User: The target is an AlpA family transcriptional regulator from Azonexus, possibly just one domain of it.

Target sequence: MVNKEKVLAEEEKLVARQRAEARRAIVHQLLEQFSRLPNEAHVRLPVVMALYACSAATVWRNVKTGAVPVPRKFGSRVTAWNVGELRASLAA

Starting nanobody, numbered sequentially along the chain: QVQLQESGGGLVQAGGSLRLSCAASGRTSGLNTMGWFRQAPGKEREFVAAIILLTGVTKYVDSVKGRFTISRDNSKNTVYLEMNSLKPEDTAVYYCGADSKPYRISTDAEEYDYWGQGTQVTVSS

Computed backbone of the complex, before any changes:
Amino acid sequence: MVNKEKVLAEEEKLVARQRAEARRAIVHQLLEQFSRLPNEAHVRLPVVMALYACSAATVWRNVKTGAVPVPRKFGSRVTAWNVGELRASLAA
Amino acid sequence: QVQLQESGGGLVQAGGSLRLSCAASGRTSGLNTMGWFRQAPGKEREFVAAIILLTGVTKYVDSVKGRFTISRDNSKNTVYLEMNSLKPEDTAVYYCGADSKPYRISTDAEEYDYWGQGTQVTVSS
């Protein structure tokens, strides 16, 4: 008789690994796209999370501390970061 | 387990141009930054330029800004240094360095884990 709890745990580990690999591929793609943008462009939170290798909460915390550049608002609803400012921050 | 091989050095007259290459081989998937340092006789190794491989973010020492351009071709695991308007002061052995540490660029040679053997650049007046 097969241990159902052990089989389910092994399946959960495989799914978690596959999801982790997919997330890393997305991050790699975002960084490649970022590398081709002009300095005048703006990017949103998912790209900033990829650049600083951190969660959304950590990005906002670091905006408050000054470790991540302050974003700009476009109209009242869109928040984005200047690519040139992000590059300067990563080169500091 | 990472090997770096520089090429493209040589003798050039002041005002001339050279293009250096640094090819990385081995277990390159963990590399974050590649860059160039230079060492003139009797001096310490000096940061010249570096690039973050995935983001394309660059940093230059002030004395080469506007004259040197660092770039990368990730499909070849290769970094280039295009050197224009060369001056006698640029004469040195140029070393390629690589670093696996996080996303920021270090100007401290001790932070770089891998080094090439160097290529001589000589700028005559």

Expert: All structures and outcomes here are computed rather than measured, so every statement about binding is a prediction resting on a score for the modelled interface.

User: The first trial changes the nanobody's K to Y at position 59, in CDR2, and Y to L at position 103, in CDR3. What happens?

Expert: It is a predicted loss, so the starting design remains the current lead. There, K59 lies against target A91 and hydrogen-bonds to its backbone, while Y103 rests on target Y52 and L90. The variant cannot be placed reliably, and either mutation could be responsible.

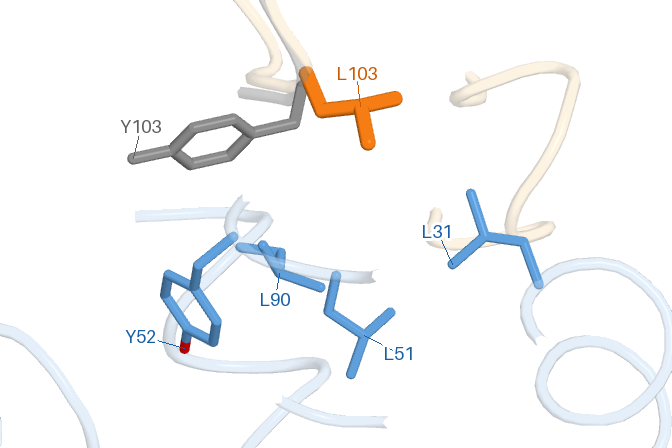
Y to L at position 103, laid onto the earlier pose near target L31, L51, Y52 and L90, with the old side chain gray, the new one orange and target residues blue. Each close-up shows one of several predicted models, with close polar atoms joined by dashes; some don't hold up in repeat predictions, and the text doesn't count them.

User: What about L to E at position 54 with T to R at position 55, both in CDR2?

Expert: The pair is less likely to bind, by the model, and is dropped. L54 touches target H28 and L31, and T55 meets target L31, F34 and L51. No dependable pose emerges, plausibly because two charges are costly to bury on this largely hydrophobic patch.

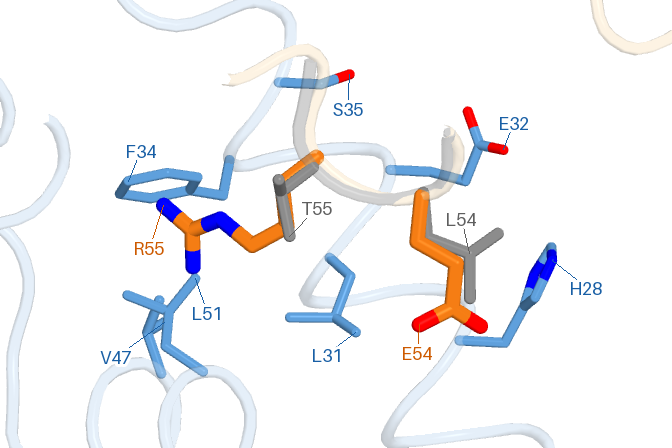
L to E at position 54 and T to R at position 55, laid onto the earlier pose near target H28, L31, F34 and L51.

User: Next, L to I at position 54 and V to Y at position 57, also in CDR2?

Expert: This is inferior by the score, and the current lead stays. V57 nestles against target R87, L90 and A91, where a tyrosine ring may be too large. The variant's placement is uncertain, though, and the two mutations are not separated.

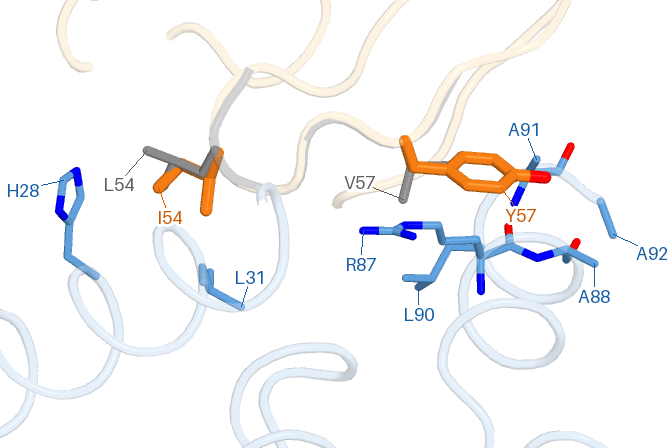
L to I at position 54 and V to Y at position 57, laid onto the earlier pose near target H28, L31, R87, L90 and A91.

User: How does T to M at position 58, in CDR2, fare with Y to R at position 103?

Expert: It brings a large predicted gain, and both mutations enter the current lead. Position 58 only grazes target A91, before and after. R103 gives up tyrosine's contacts with target Y52 and L90 and finds no stable partner, while the nanobody's R104 now leans on L90. CDR3 may settle differently, but the contacts do not show which mutation matters.

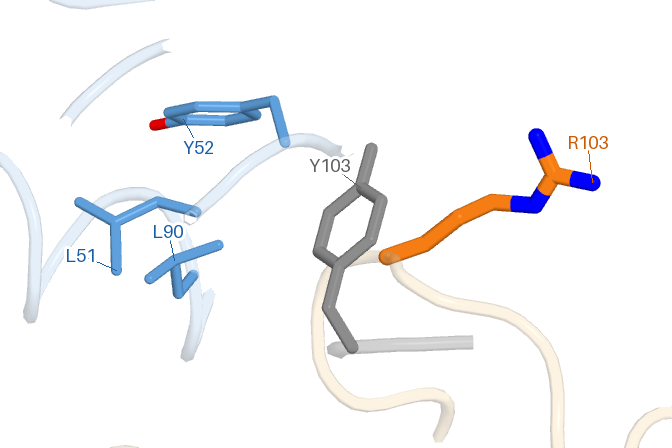
Y to R at position 103, near target L51, Y52 and L90.

User: And L to I at position 54 with T to I at position 55?

Expert: The result is superior by the score, and both are carried forward. I54 keeps target H28 and L31 and also reaches E32. I55 meets the same target L31, F34 and L51 as threonine does, but replacing a hydroxyl with hydrocarbon probably suits those oily neighbours. For now the credit is shared.

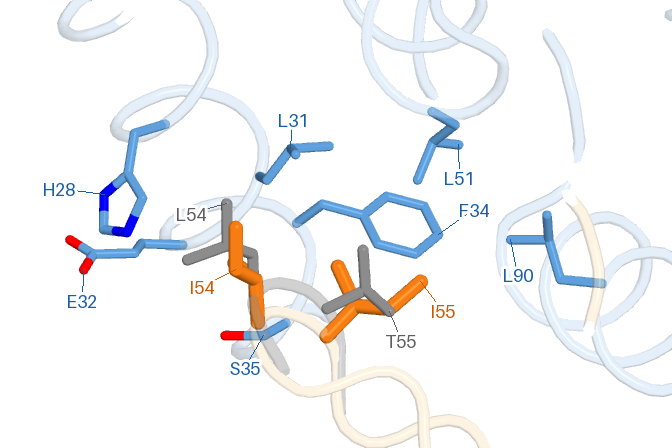
L to I at position 54 and T to I at position 55, near target H28, L31, E32, F34 and L51.

User: What comes of V to M at position 57 and P to R at position 102, in CDR3?

Expert: A large predicted loss follows, so neither is kept. In the current lead, V57 sits against target R87, L90 and A91, and P102 against target A53. Longer, more flexible side chains may disturb these compact contacts, but the model settles on no convincing arrangement.

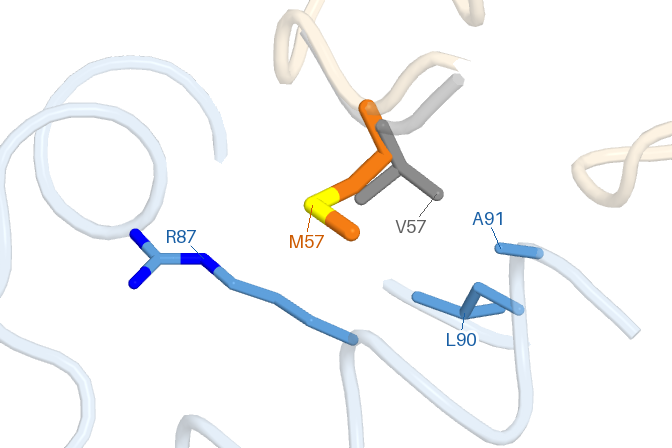
V to M at position 57, near target R87, L90 and A91.

User: Then I to T at position 54 with R to I at position 103?

Expert: By the model, this is far less likely to bind, and it is set aside. I54 covers target H28, L31 and E32, whereas R103 only brushes target L90. A smaller, polar threonine may cover that helix poorly, although without a trustworthy pose the mutation at 103 remains suspect too.

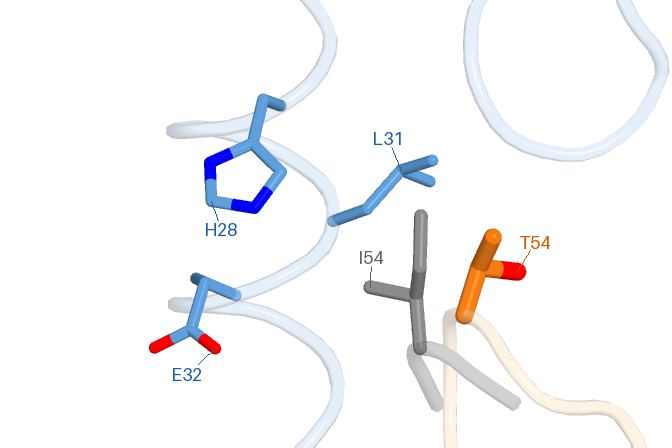
I to T at position 54, near target H28, L31 and E32.

User: What does V to I at position 57 do alone?

Expert: It is far inferior by the score, so valine stays. One extra carbon is enough to leave the nanobody without a reliable pose. That suggests a tight fit against target R87, L90 and A91, consistent with the losses in the trials containing tyrosine or methionine here.

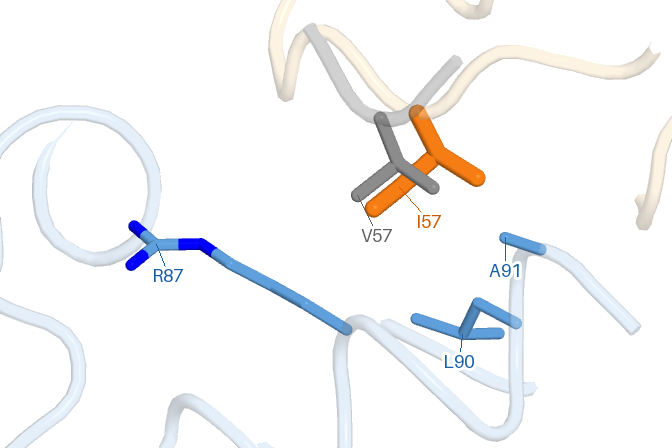
V to I at position 57, near target R87, L90 and A91.

User: And I to T at position 55, restoring the starting residue?

Expert: The reversal causes a large predicted loss and is discarded. Threonine still touches target L31 and F34 but, in this background, no longer reaches L51. Since nothing else is mutated, isoleucine itself matters here, probably by filling the hydrophobic patch more completely.

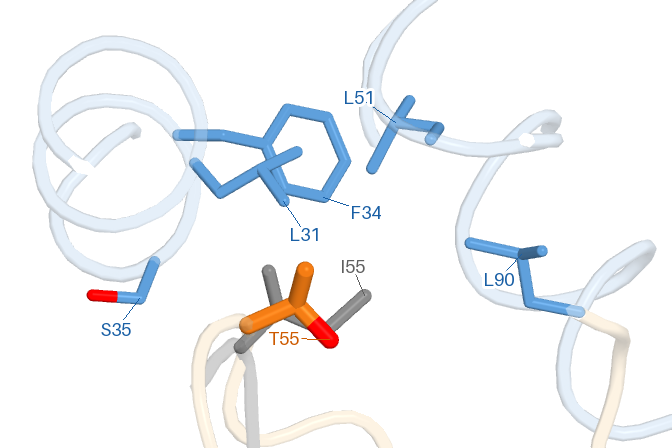
I to T at position 55, near target L31, F34 and L51.

User: How about R to L at position 103?

Expert: The score is essentially unchanged, and the current lead keeps arginine. Leucine trades a glancing touch on target L90 for contact with target L31. Meanwhile, the nanobody's P102 leaves target A53, and its R104 loses both target L90 and a hydrogen bond to the backbone of target A67. These changes may offset each other, and a positive charge at 103 appears dispensable.

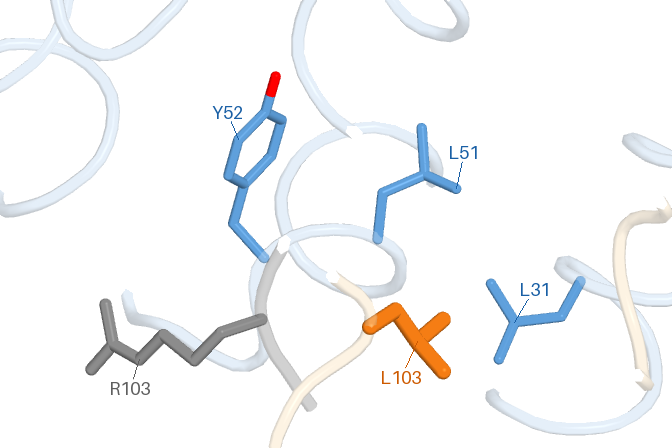
R to L at position 103, near target L31, L51 and Y52.

User: Next is I to F at position 52, in CDR2, with I to T at position 105, in CDR3.

Expert: The combination is less likely to bind, by the model, and is not adopted. F52 presses on target L90, which I52 only skims, but T105 lacks the backbone-to-backbone hydrogen bond that I105 makes with L90. The nanobody's K59 also loses its bond to target A91, and R104 loses target A67 and L90. One firmer contact seemingly cannot repay these losses, whichever mutation causes them.

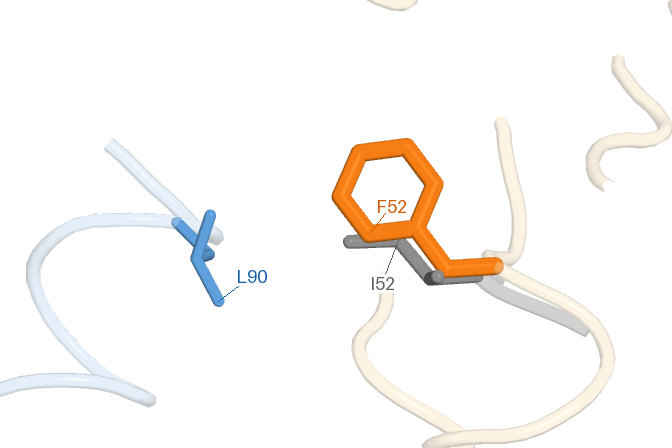
I to F at position 52, beside target L90.

User: What about P to E at position 102 and R to V at position 103?

Expert: They give a large predicted loss, leaving the current lead in place. The proline that rests on target A53 is gone, as is the arginine that grazes target L90, and the model cannot dock the variant with confidence. Proline's ring may help shape CDR3, though valine could also be at fault.

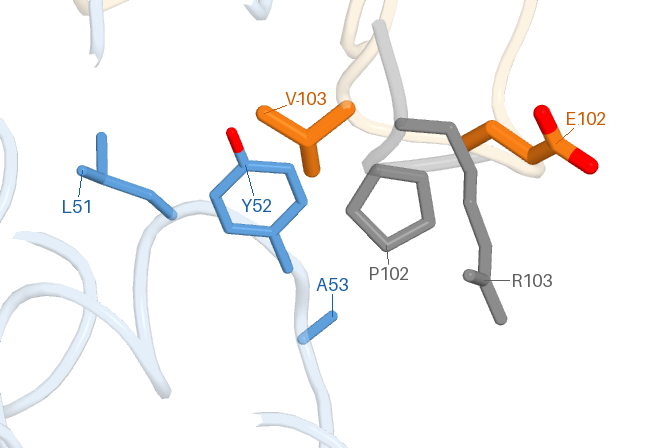
P to E at position 102 and R to V at position 103, laid onto the earlier pose near target L51, Y52 and A53.

User: And M to V at position 34, in the nanobody's CDR1?

Expert: There is no appreciable predicted change, and methionine is retained. Neither residue makes lasting contact with the target, which fits the neutral result.

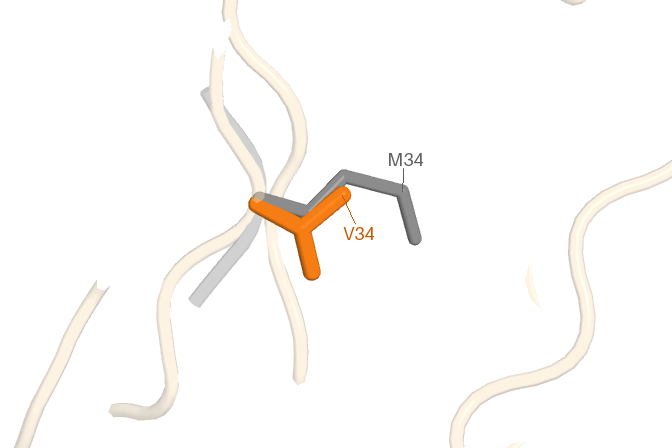
M to V at position 34, with no target residue close enough to draw.

User: How do P to S at position 102 and I to W at position 105 fare?

Expert: The variant is far inferior by the score and is dropped. It replaces both the proline against target A53 and the isoleucine whose backbone bonds to target L90. Serine could loosen the loop, or tryptophan could crowd it, but the pose is too uncertain to tell.

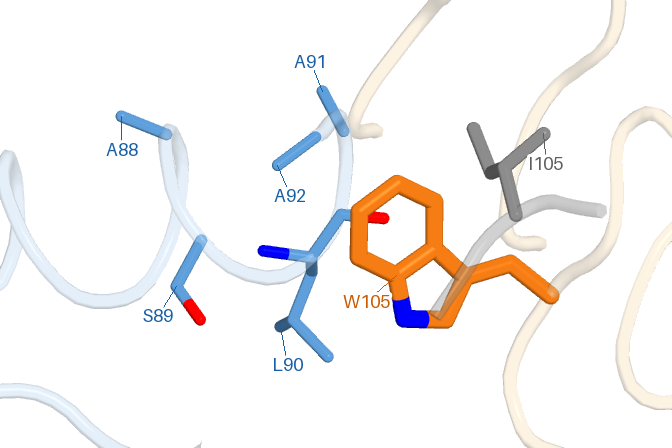
I to W at position 105, laid onto the earlier pose near target S89, L90, A91 and A92.

User: What happens with I to L at position 55?

Expert: The model rates it less likely to bind, so isoleucine remains. Leucine holds target L31 and L51 but misses F34. The two side chains are equal in size and similarly hydrophobic, so where they branch appears to matter.

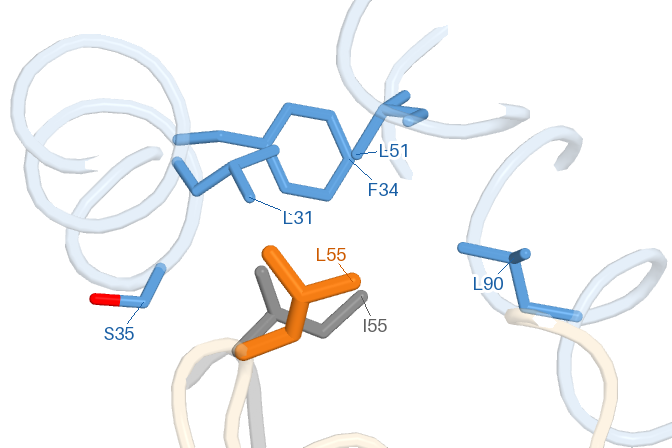
I to L at position 55, near target L31, F34 and L51.

User: And S to K at position 106, in CDR3?

Expert: This is a predicted gain, and lysine joins the current lead. Neither serine nor lysine touches the target consistently, so the contacts do not explain the improvement.

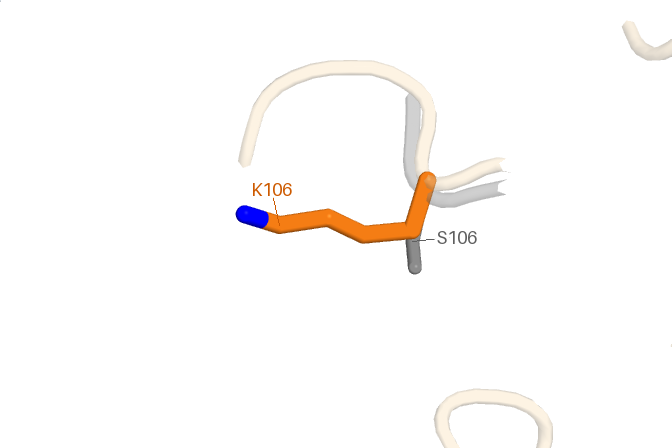
S to K at position 106, with no target residue close enough to draw.

User: What about I to V at position 55 with P to R at position 102?

Expert: That design is much less likely to bind, by the model, and neither mutation is kept. The shorter valine retains target L31 and F34 but loses L51, and R102 gives up target A53. The nanobody's R103 and R104 gain hydrogen bonds to the backbones of target A50 and S89, respectively, which apparently do not make up for the lost packing.

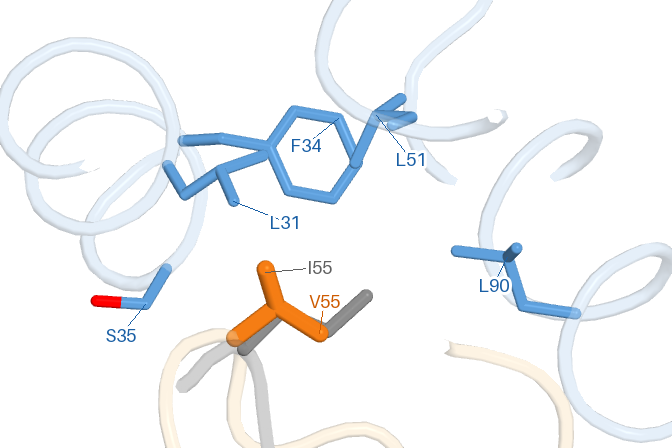
I to V at position 55, near target L31, F34 and L51.

User: Which design is best overall?

Expert: It is the current lead, which carries L to I at position 54, T to I at position 55, T to M at position 58, Y to R at position 103 and S to K at position 106. It is far superior to the start by the score, and its predicted interface is moderately confident.

Final sequence: QVQLQESGGGLVQAGGSLRLSCAASGRTSGLNTMGWFRQAPGKEREFVAAIILIIGVMKYVDSVKGRFTISRDNSKNTVYLEMNSLKPEDTAVYYCGADSKPRRIKTDAEEYDYWGQGTQVTVSS

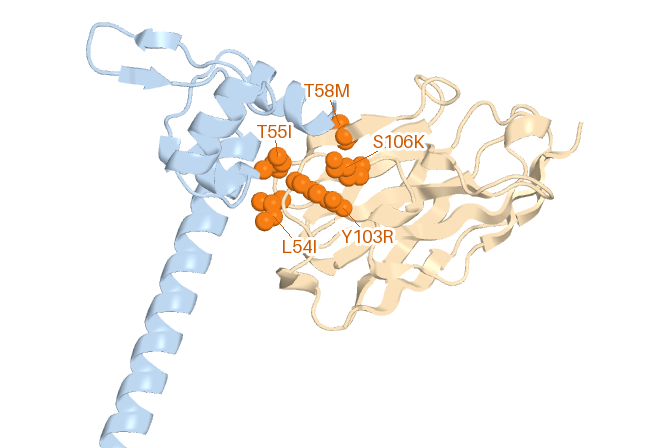
The whole final complex, with the target pale blue, the nanobody pale orange and side chains that differ from the start as orange spheres.

User: So what does this target want from a binder?

Expert: The predictions favor closely fitted hydrophobic side chains in CDR2. The clearest cases are isoleucine at 55, which spans target L31, F34 and L51, and a small valine at 57, against target R87, L90 and A91. Around them, I54 covers target H28 and L31, I52 meets target L90, and K59 hydrogen-bonds to the backbone of target A91.

In CDR3, the favored design keeps P102 on target A53, R104 against target L90, and I105 bonded backbone to backbone with L90. Position 103 accepts arginine or leucine, and lysine at 106 helps for reasons the contacts leave open.

The predictions argue against enlarging position 57 or making position 55 shorter, more polar or differently branched. They also discourage charges at 54 and 55 and replacing I52, K59, P102 or I105, though that evidence comes only from paired mutations.